Mutations in a minibinder against FwdD-1

The target is subunit D of tungsten formylmethanofuran dehydrogenase (FwdD-1) from Archaeoglobales.

Target sequence: MMMRFSKFLKVEADIVVARHALVMDETKSKAEPVIFLHPEFAKRSGVKEGDVVEVEANGRTVKLRAKLSENAPENGGIMPNGIFASYLTGFDGFKRFKANIEVAEGEPTSFEEILEKIKG

Starting binder sequence: NRLLRYLSFFEMGNLADFVREMRDMGVSNAEIGEVVKKMIEEIVRGYSEAARELVKSMSSEEVLQDVEEFAN

A model of the two together, with the target as the first chain:
């Protein structure tokens, strides 16, 4: 096992967990690993639509597919109200939180993978 | 409902939503119960010792039953 030491080039974002009506036409299910970033935030953060981003909050991390939405906070994004957002908050039901976002390699966290992360 | 002694209606509703989502994805009841119990253990980590002890004592089946009872 190798411990990685690096400078983090992360961008802090305000995340709103969207109520059902705000994102229904944007996703197929609540289990989809997506985040909708404000276009101006994405531009400033070097994130392009379709990129995979690592989103970290409260010591928890998931990888999500980035999409763009003008409805997102100008300094962050919207996540669907589902298991990925709740995992980042610790399942406490809060609908707003701060997260660190960074472009990442690989595929978004799968539904099966998030269940394994929860089970430990 | 044992869980409502320590968890809010908001927290229980959120858990019920996860049960529904996992079931819609085809997860077995046994696994759903295991996952939900872990979720609740995380929620109550900073709660009273009584809350943590209650959750520890409940089986995953009992946890799922209580969450579903709230949902119905």
């Amino acid at each position: 096992m190798m411990m990685r030491f690096s400078k983090f080039l992360k961008v802090e974002a305000d995340i709103v967990v969207a109520r059902h009506a705000l994102v229904m036409d944007e996703t197929k299910s609540k289990a989809e690993p997506v985040i909708f970033l404000h276009p101006e935030f994405a531009k400033r953060s070097g994130v392009k639509e379709g990129d995979v981003v690592e989103v970290e909050a409260n010591g928890r991390t998931v990888k999500l597919r980035a999409k763009l939405s003008e409805n997102a906070p100008e300094n962050g994004g919207i996540m669907p109200n589902g298991i990925f957002a709740s995992y980042l908050t610790g399942f406490d039901g809060f609908k707003r939180f701060k997260a660190n976002i960074e472009v990442a390699e690989g595929e978004p966290t799968s539904f099966e993978e998030i269940l394994e992360k929860i089970k430990g | 409902n044992r869980l409502l002694r320590y968890l809010s209606f908001f927290e229980m509703g959120n858990l019920a939503d996860f049960v529904r989502e996992m079931r819609d994805m085809g997860v077995s009841n046994a696994e759903i119960g295991e996952v939900v119990k872990k979720m609740i253990e995380e929620i109550v980590r900073g709660y009273s010792e009584a809350a943590r002890e209650l959750v520890k004592s409940m089986s995953s089946e009992e946890v799922l039953q209580d969450v579903e009872e709230f949902a119905n």

All structures and binding outcomes here come from prediction, not measurement.

Design 1. In the starting binder, the first running best, V35 in helix 3 rests against target L115, I118 and K119. How does V35->I affect the binder?

Result: It is predicted to underperform the running best and is dropped. Isoleucine meets the same residues, while binder E42 loses its packing on target R60. The extra methyl group may shift a closely fitted helix.

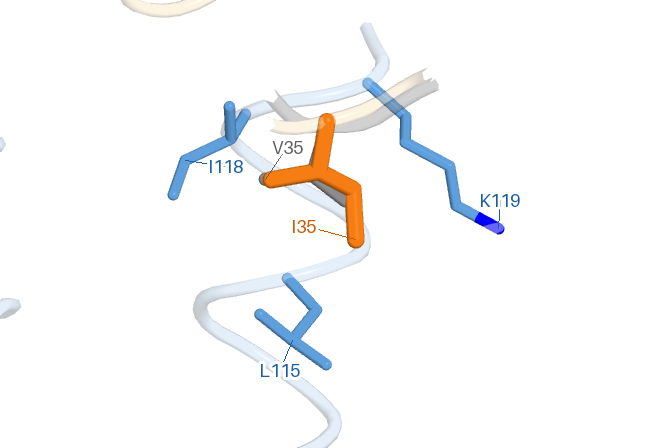
V35->I beside target L115, I118 and K119, with the old side chain gray, the new one orange and target residues blue. In every panel, a dashed line is a polar contact in that particular model; the text counts only contacts that most of the models share.

Design 2. Binder M39 in helix 3 contacts target I83, F91 and I118. Does M39->L strengthen predicted binding?

Result: No, predicted binding stays about the same, and M39 remains. Leucine keeps target F91 and I118 but misses I83. Binder L15 now meets target F91 and binder F18 meets target I118, while binder E42 stops packing against target R60. These shifts may cancel out.

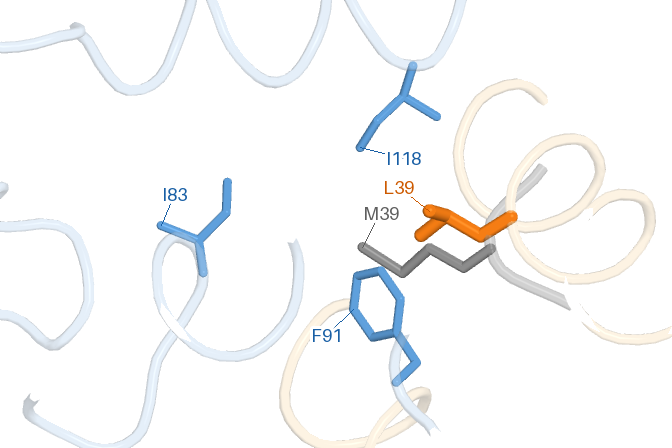
M39->L with target I83, F91 and I118.

Design 3. Binder F10 in helix 2 lies against target loop residue G93. What is the call on F10->E: keep, cut, or indifferent?

Result: Indifferent; predicted binding is flat, and F10 stays. Glutamate only grazes target G93 and K95, and binder R45 comes near the similarly charged target R60. The aromatic ring seems to contribute little.

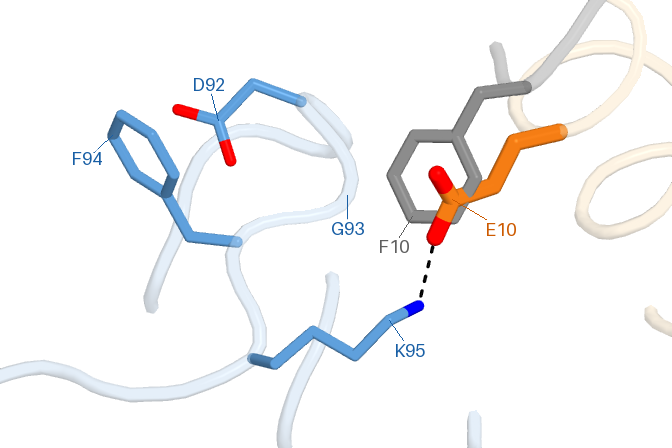
F10->E with target D92, G93, F94 and K95.

Design 4. Binder K38 in helix 3 lies along target I118 and K119. Imagine a version that differs from the running best only by K38->Y. How would its predicted affinity compare?

Result: Much lower predicted affinity, so K38 stays. The variant cannot be placed reliably on the target, leaving its contacts unknown. A rigid ring may fit poorly where flexible lysine follows the target helix.

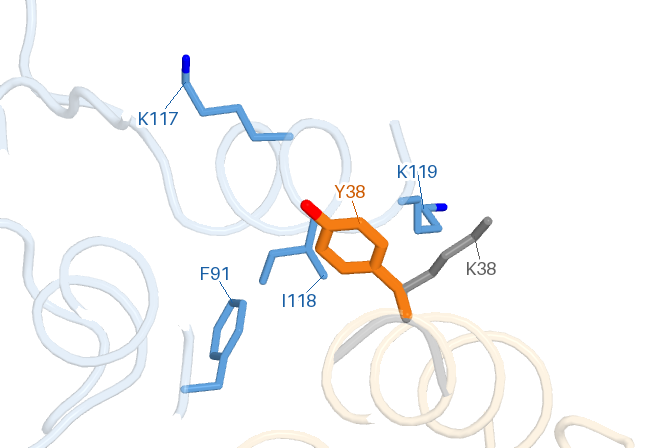
K38->Y overlaid on the earlier design's pose, with target F91, K117, I118 and K119.

Design 5. Binder F18 in helix 2 presses on target G82, I83 and S86. Is F18->G expected to improve, impair, or maintain binding?

Result: It is predicted to improve binding greatly, and this design becomes the running best. Glycine makes no stable contact itself. However, binder N14 gains a hydrogen bond to target S86, and binder E21 now packs against target I83 and hydrogen-bonds to its backbone. Removing the ring probably lets helix 2 settle closer, so a side chain that touches the target can still obstruct its neighbors.

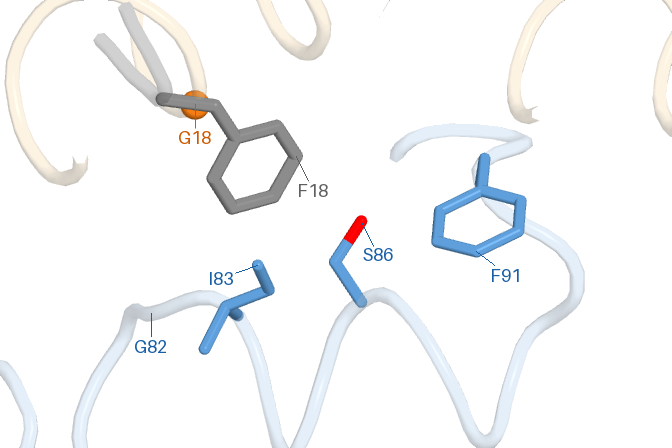
F18->G with target G82, I83, S86 and F91.

Design 6. With G18 in place, binder N14 in helix 2 hydrogen-bonds to target S86 and the F91 backbone, and touches G93. How does N14->I affect the binder?

Result: It is predicted to fall far below the running best and is dropped. Isoleucine retains only target G93. Binder E31 gains packing on target K119, and binder V27 loses target F111. The likely cost is the hydrogen bonding, which a hydrocarbon side chain cannot supply.

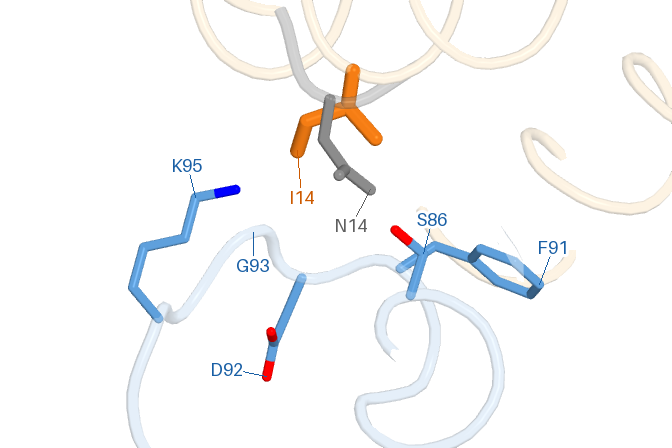
N14->I with target S86, F91 and G93.

Design 7. Binder F10 still rests on target G93. Does F10->E strengthen predicted binding now that the binder carries G18?

Result: No, predicted binding again stays about the same, and the mutation is left out. Glutamate brushes target G93, and binder E34 picks up contact with target K119. The ring appears dispensable in either background.

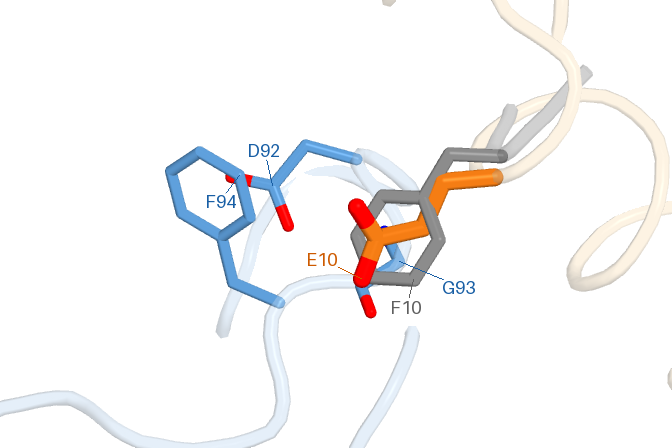
F10->E with target D92, G93 and F94.

Design 8. Binder M25 in helix 2 touches target A31 and F111. Is the call on M25->I keep, cut, or indifferent?

Result: Cut; predicted binding worsens. Isoleucine touches the same residues, so the contacts do not explain the loss. Unbranched methionine may simply adapt better to this surface.

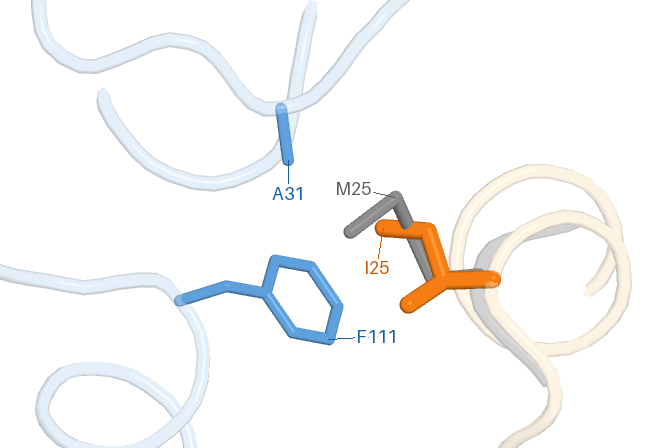
M25->I with target A31 and F111.

Design 9. Binder K38 leans on target I118 and K119. Imagine the running best with only K38->V changed. How would its predicted affinity compare?

Result: Lower predicted affinity, so lysine stays. Valine keeps target I118 but loses K119, and binder E42 no longer packs against target R60. A hydrogen bond appears between binder D17 and target N81, and binder M22 meets target I83. Valine is probably too short to cover the surface that lysine spans.

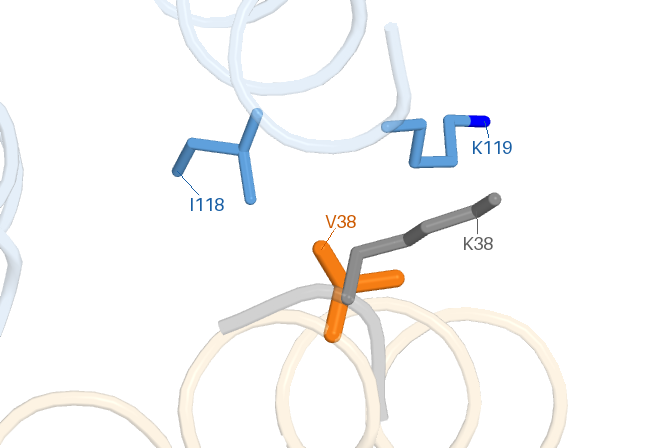
K38->V with target I118 and K119.

Design 10. Binder I43 in helix 3 sits against target loop residue F91. Is I43->A expected to improve, impair, or maintain binding?

Result: It is predicted to impair binding and is dropped. Alanine still touches target F91, but binder N14 loses its hydrogen bond to that residue's backbone. Binder D17 gains a hydrogen bond to target N81, and binder E21 contacts target A31. Isoleucine's bulk may help hold the target loop in position.

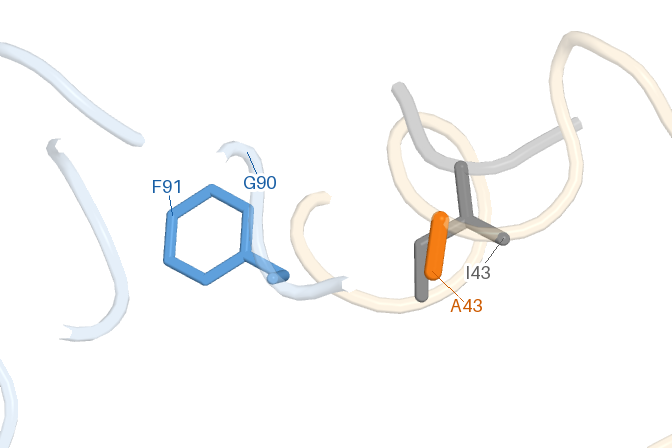
I43->A with target G90 and F91.

Design 11. Binder E31 in helix 3 forms a salt bridge with target K119 but also lies near the negative target E116. How does E31->L affect the binder?

Result: It is predicted to underperform the running best by a wide margin, so E31 stays. Leucine packs against target K119, and binder E34 takes over the salt bridge. The original pairing apparently outweighs any repulsion, and the substitute does not seem to replace it.

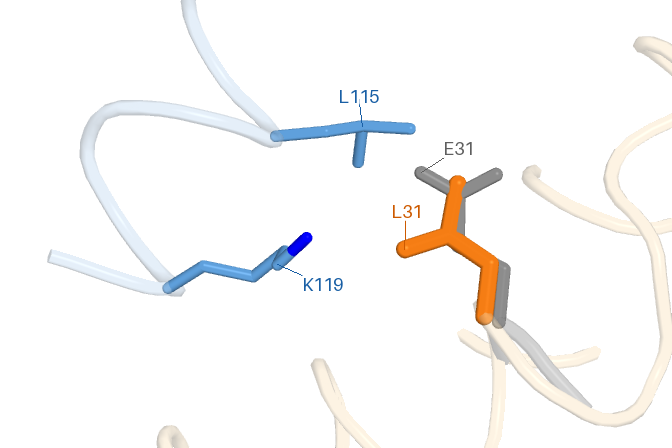
E31->L with target L115 and K119.

Design 12. Binder M39 nestles among target I83, F91 and I118. Does M39->S strengthen predicted binding?

Result: No, predicted binding gets much weaker, and the mutation is dropped. No dependable bound arrangement emerges. Small, polar serine probably leaves this hydrophobic patch unfilled.

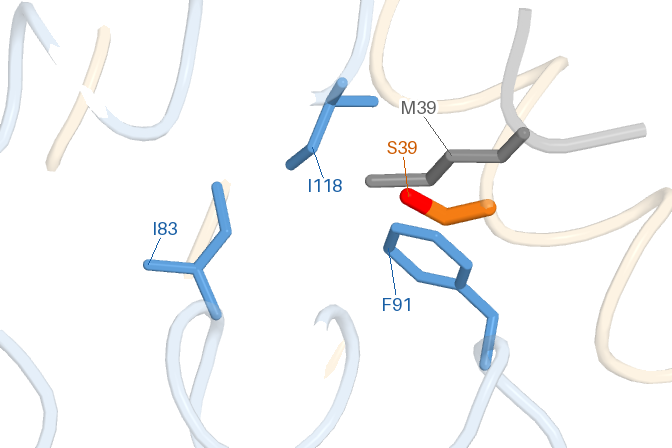
M39->S with target I83, F91 and I118.

Design 13. Starting again from binder M39 against target I83, F91 and I118, what is the call on M39->R: keep, cut, or indifferent?

Result: Cut; predicted binding worsens sharply. The placement is too uncertain to read contacts from. Arginine has length but would bury a charge among nonpolar groups. Taken with leucine and serine, this suggests the position needs both bulk and hydrophobicity.

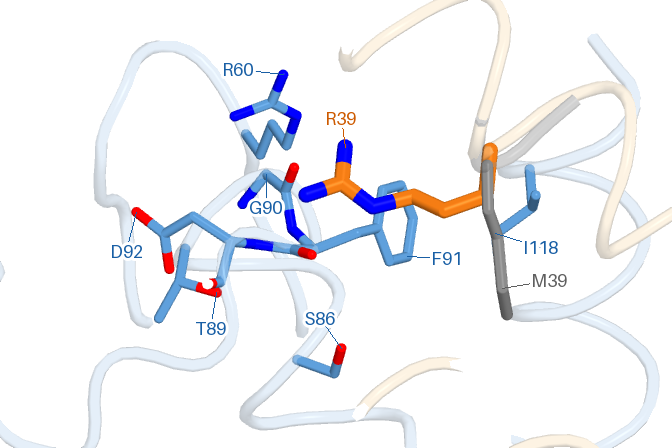
M39->R overlaid on the earlier design's pose, with target R60, S86, F91 and I118.

Design 14. Binder N14 hydrogen-bonds to target S86 and the F91 backbone while touching G93. Imagine a version differing only by N14->Y. How would its predicted affinity compare?

Result: Far lower predicted affinity, so N14 stays. Tyrosine hydrogen-bonds to target S86 and packs against S86, F91 and F94, but the backbone bond is gone. Binder E21 gains target A31, and binder E42 loses packing on target R60. Both replacements of N14 forfeit the backbone bond, suggesting that the compact amide matters more than added packing.

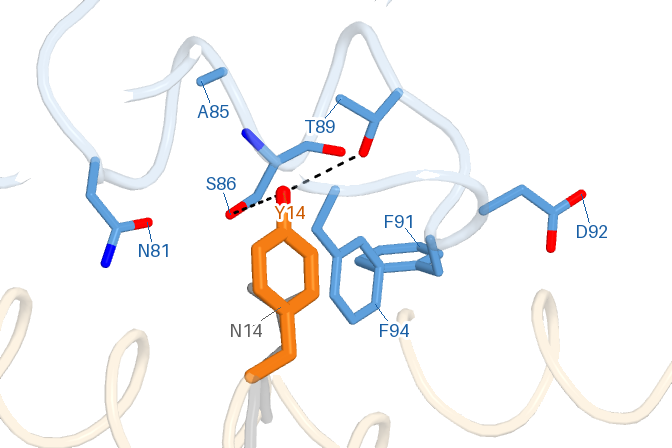
N14->Y with target S86, F91 and F94.

Design 15. Binder M22 in helix 2 contacts F111 and L115 on a target helix. Is M22->Q expected to improve, impair, or maintain binding?

Result: It is predicted to impair binding severely and is dropped. The model finds no convincing position for the binder. Glutamine is close to methionine in size, so the likely problem is a polar amide facing a hydrophobic surface.

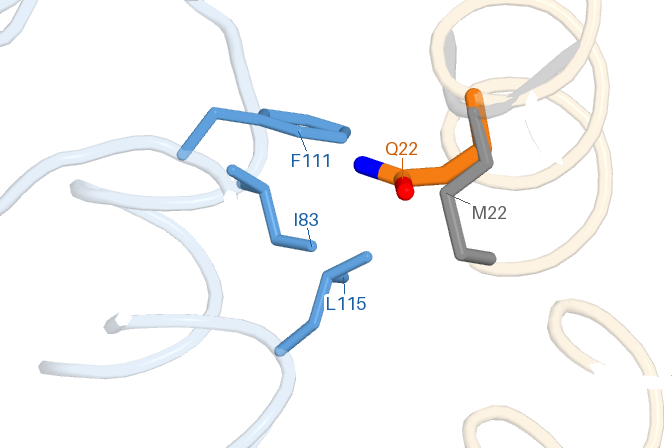
M22->Q overlaid on the earlier design's pose, with target I83, F111 and L115.

Design 16. Binder F10 has target G93 as its partner. How does F10->R affect the binder?

Result: It is predicted to outperform the running best and takes its place. Arginine hydrogen-bonds to the backbone of target D92 and lies against G93 and F94. Since glutamate here changes little, the gain probably comes from arginine's reach and hydrogen-bond donors rather than from losing the ring.

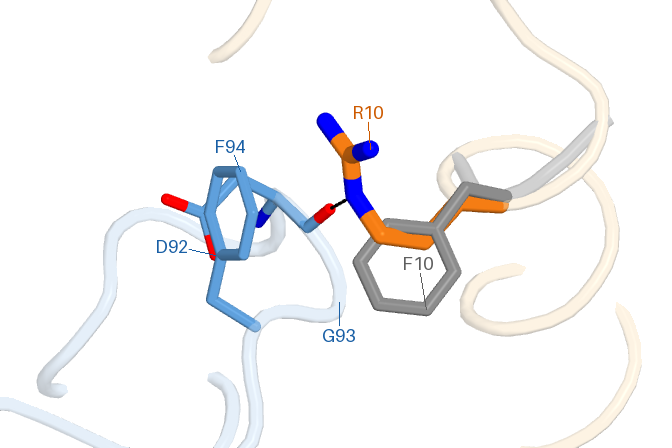
F10->R with target D92, G93 and F94.

Design 17. In the binder carrying R10 and G18, D17 in helix 2 only skims target N81. Does D17->E strengthen predicted binding?

Result: No, predicted binding stays about the same, and D17 remains. The longer glutamate hydrogen-bonds to target N81 and forms a salt bridge with target K95. These links may only repay the cost of shedding water and fixing a flexible side chain.

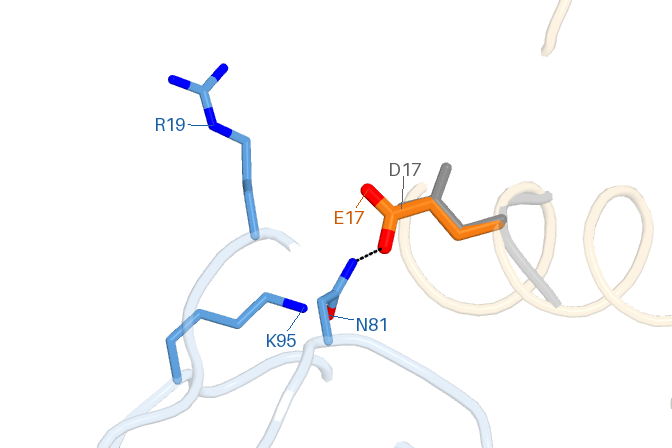
D17->E with target R19, N81 and K95.

Design 18. Binder K38 runs alongside target I118 and K119. Is the call on K38->D keep, cut, or indifferent?

Result: Cut; predicted binding worsens greatly, with no reliable complex to inspect. Aspartate lacks lysine's long carbon chain, and its negative charge may be unwelcome near the C-terminal end of the target helix. Neutral tyrosine and valine also lose ground, so length, flexibility and positive charge could all matter.

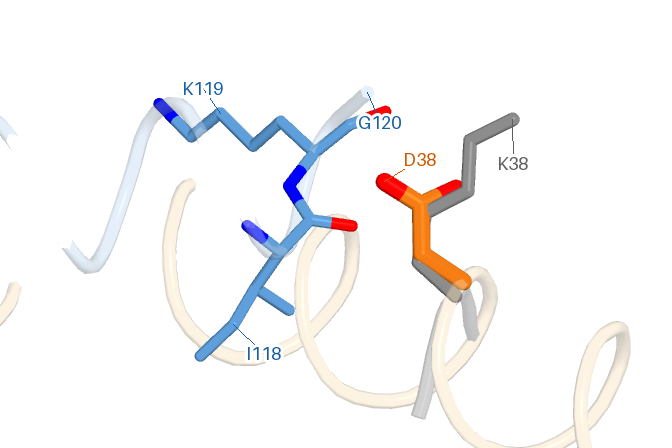
K38->D with target I118, K119 and G120.

The best design overall carries F10->R and F18->G. It is predicted to bind far better than the start, and its interface is modelled with confidence.

Final binder sequence: NRLLRYLSFREMGNLADGVREMRDMGVSNAEIGEVVKKMIEEIVRGYSEAARELVKSMSSEEVLQDVEEFAN

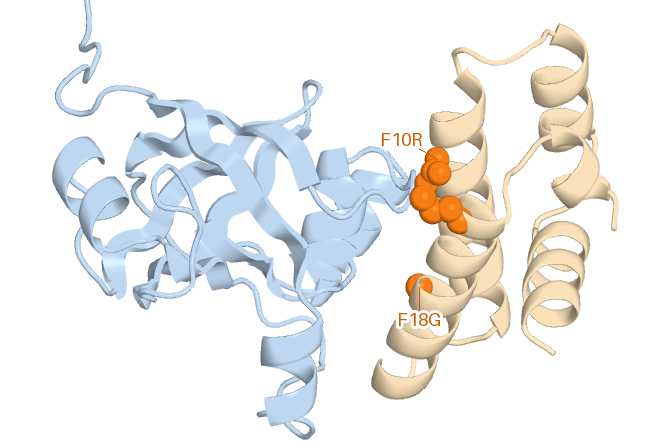
The final complex, with the target pale blue, the binder pale orange and the changes F10->R and F18->G as orange spheres.

The predictions favor a hydrophobic center covering target I83, F91, F111, L115 and I118, supplied by binder M22, M25, V27, V35, M39 and I43. Position 39 accepts methionine or leucine, but polar replacements at 22 or 39 are best avoided. Shape matters too: methionine is preferred to isoleucine at 25, valine to isoleucine at 35, and isoleucine to alanine at 43.

Along binder helix 2, they favor glycine over a bulky ring at 18, with side chains that hydrogen-bond to the target backbone: R10 to target D92, N14 to target F91 and E21 to target I83. Extra polar contacts at binder position 17 bring no clear gain. On binder helix 3, they favor E31 paired with target K119, and a long, flexible lysine at 38 over an aromatic, branched or acidic residue. Binder E42 also forms a salt bridge with target R60, though no mutation tests its worth.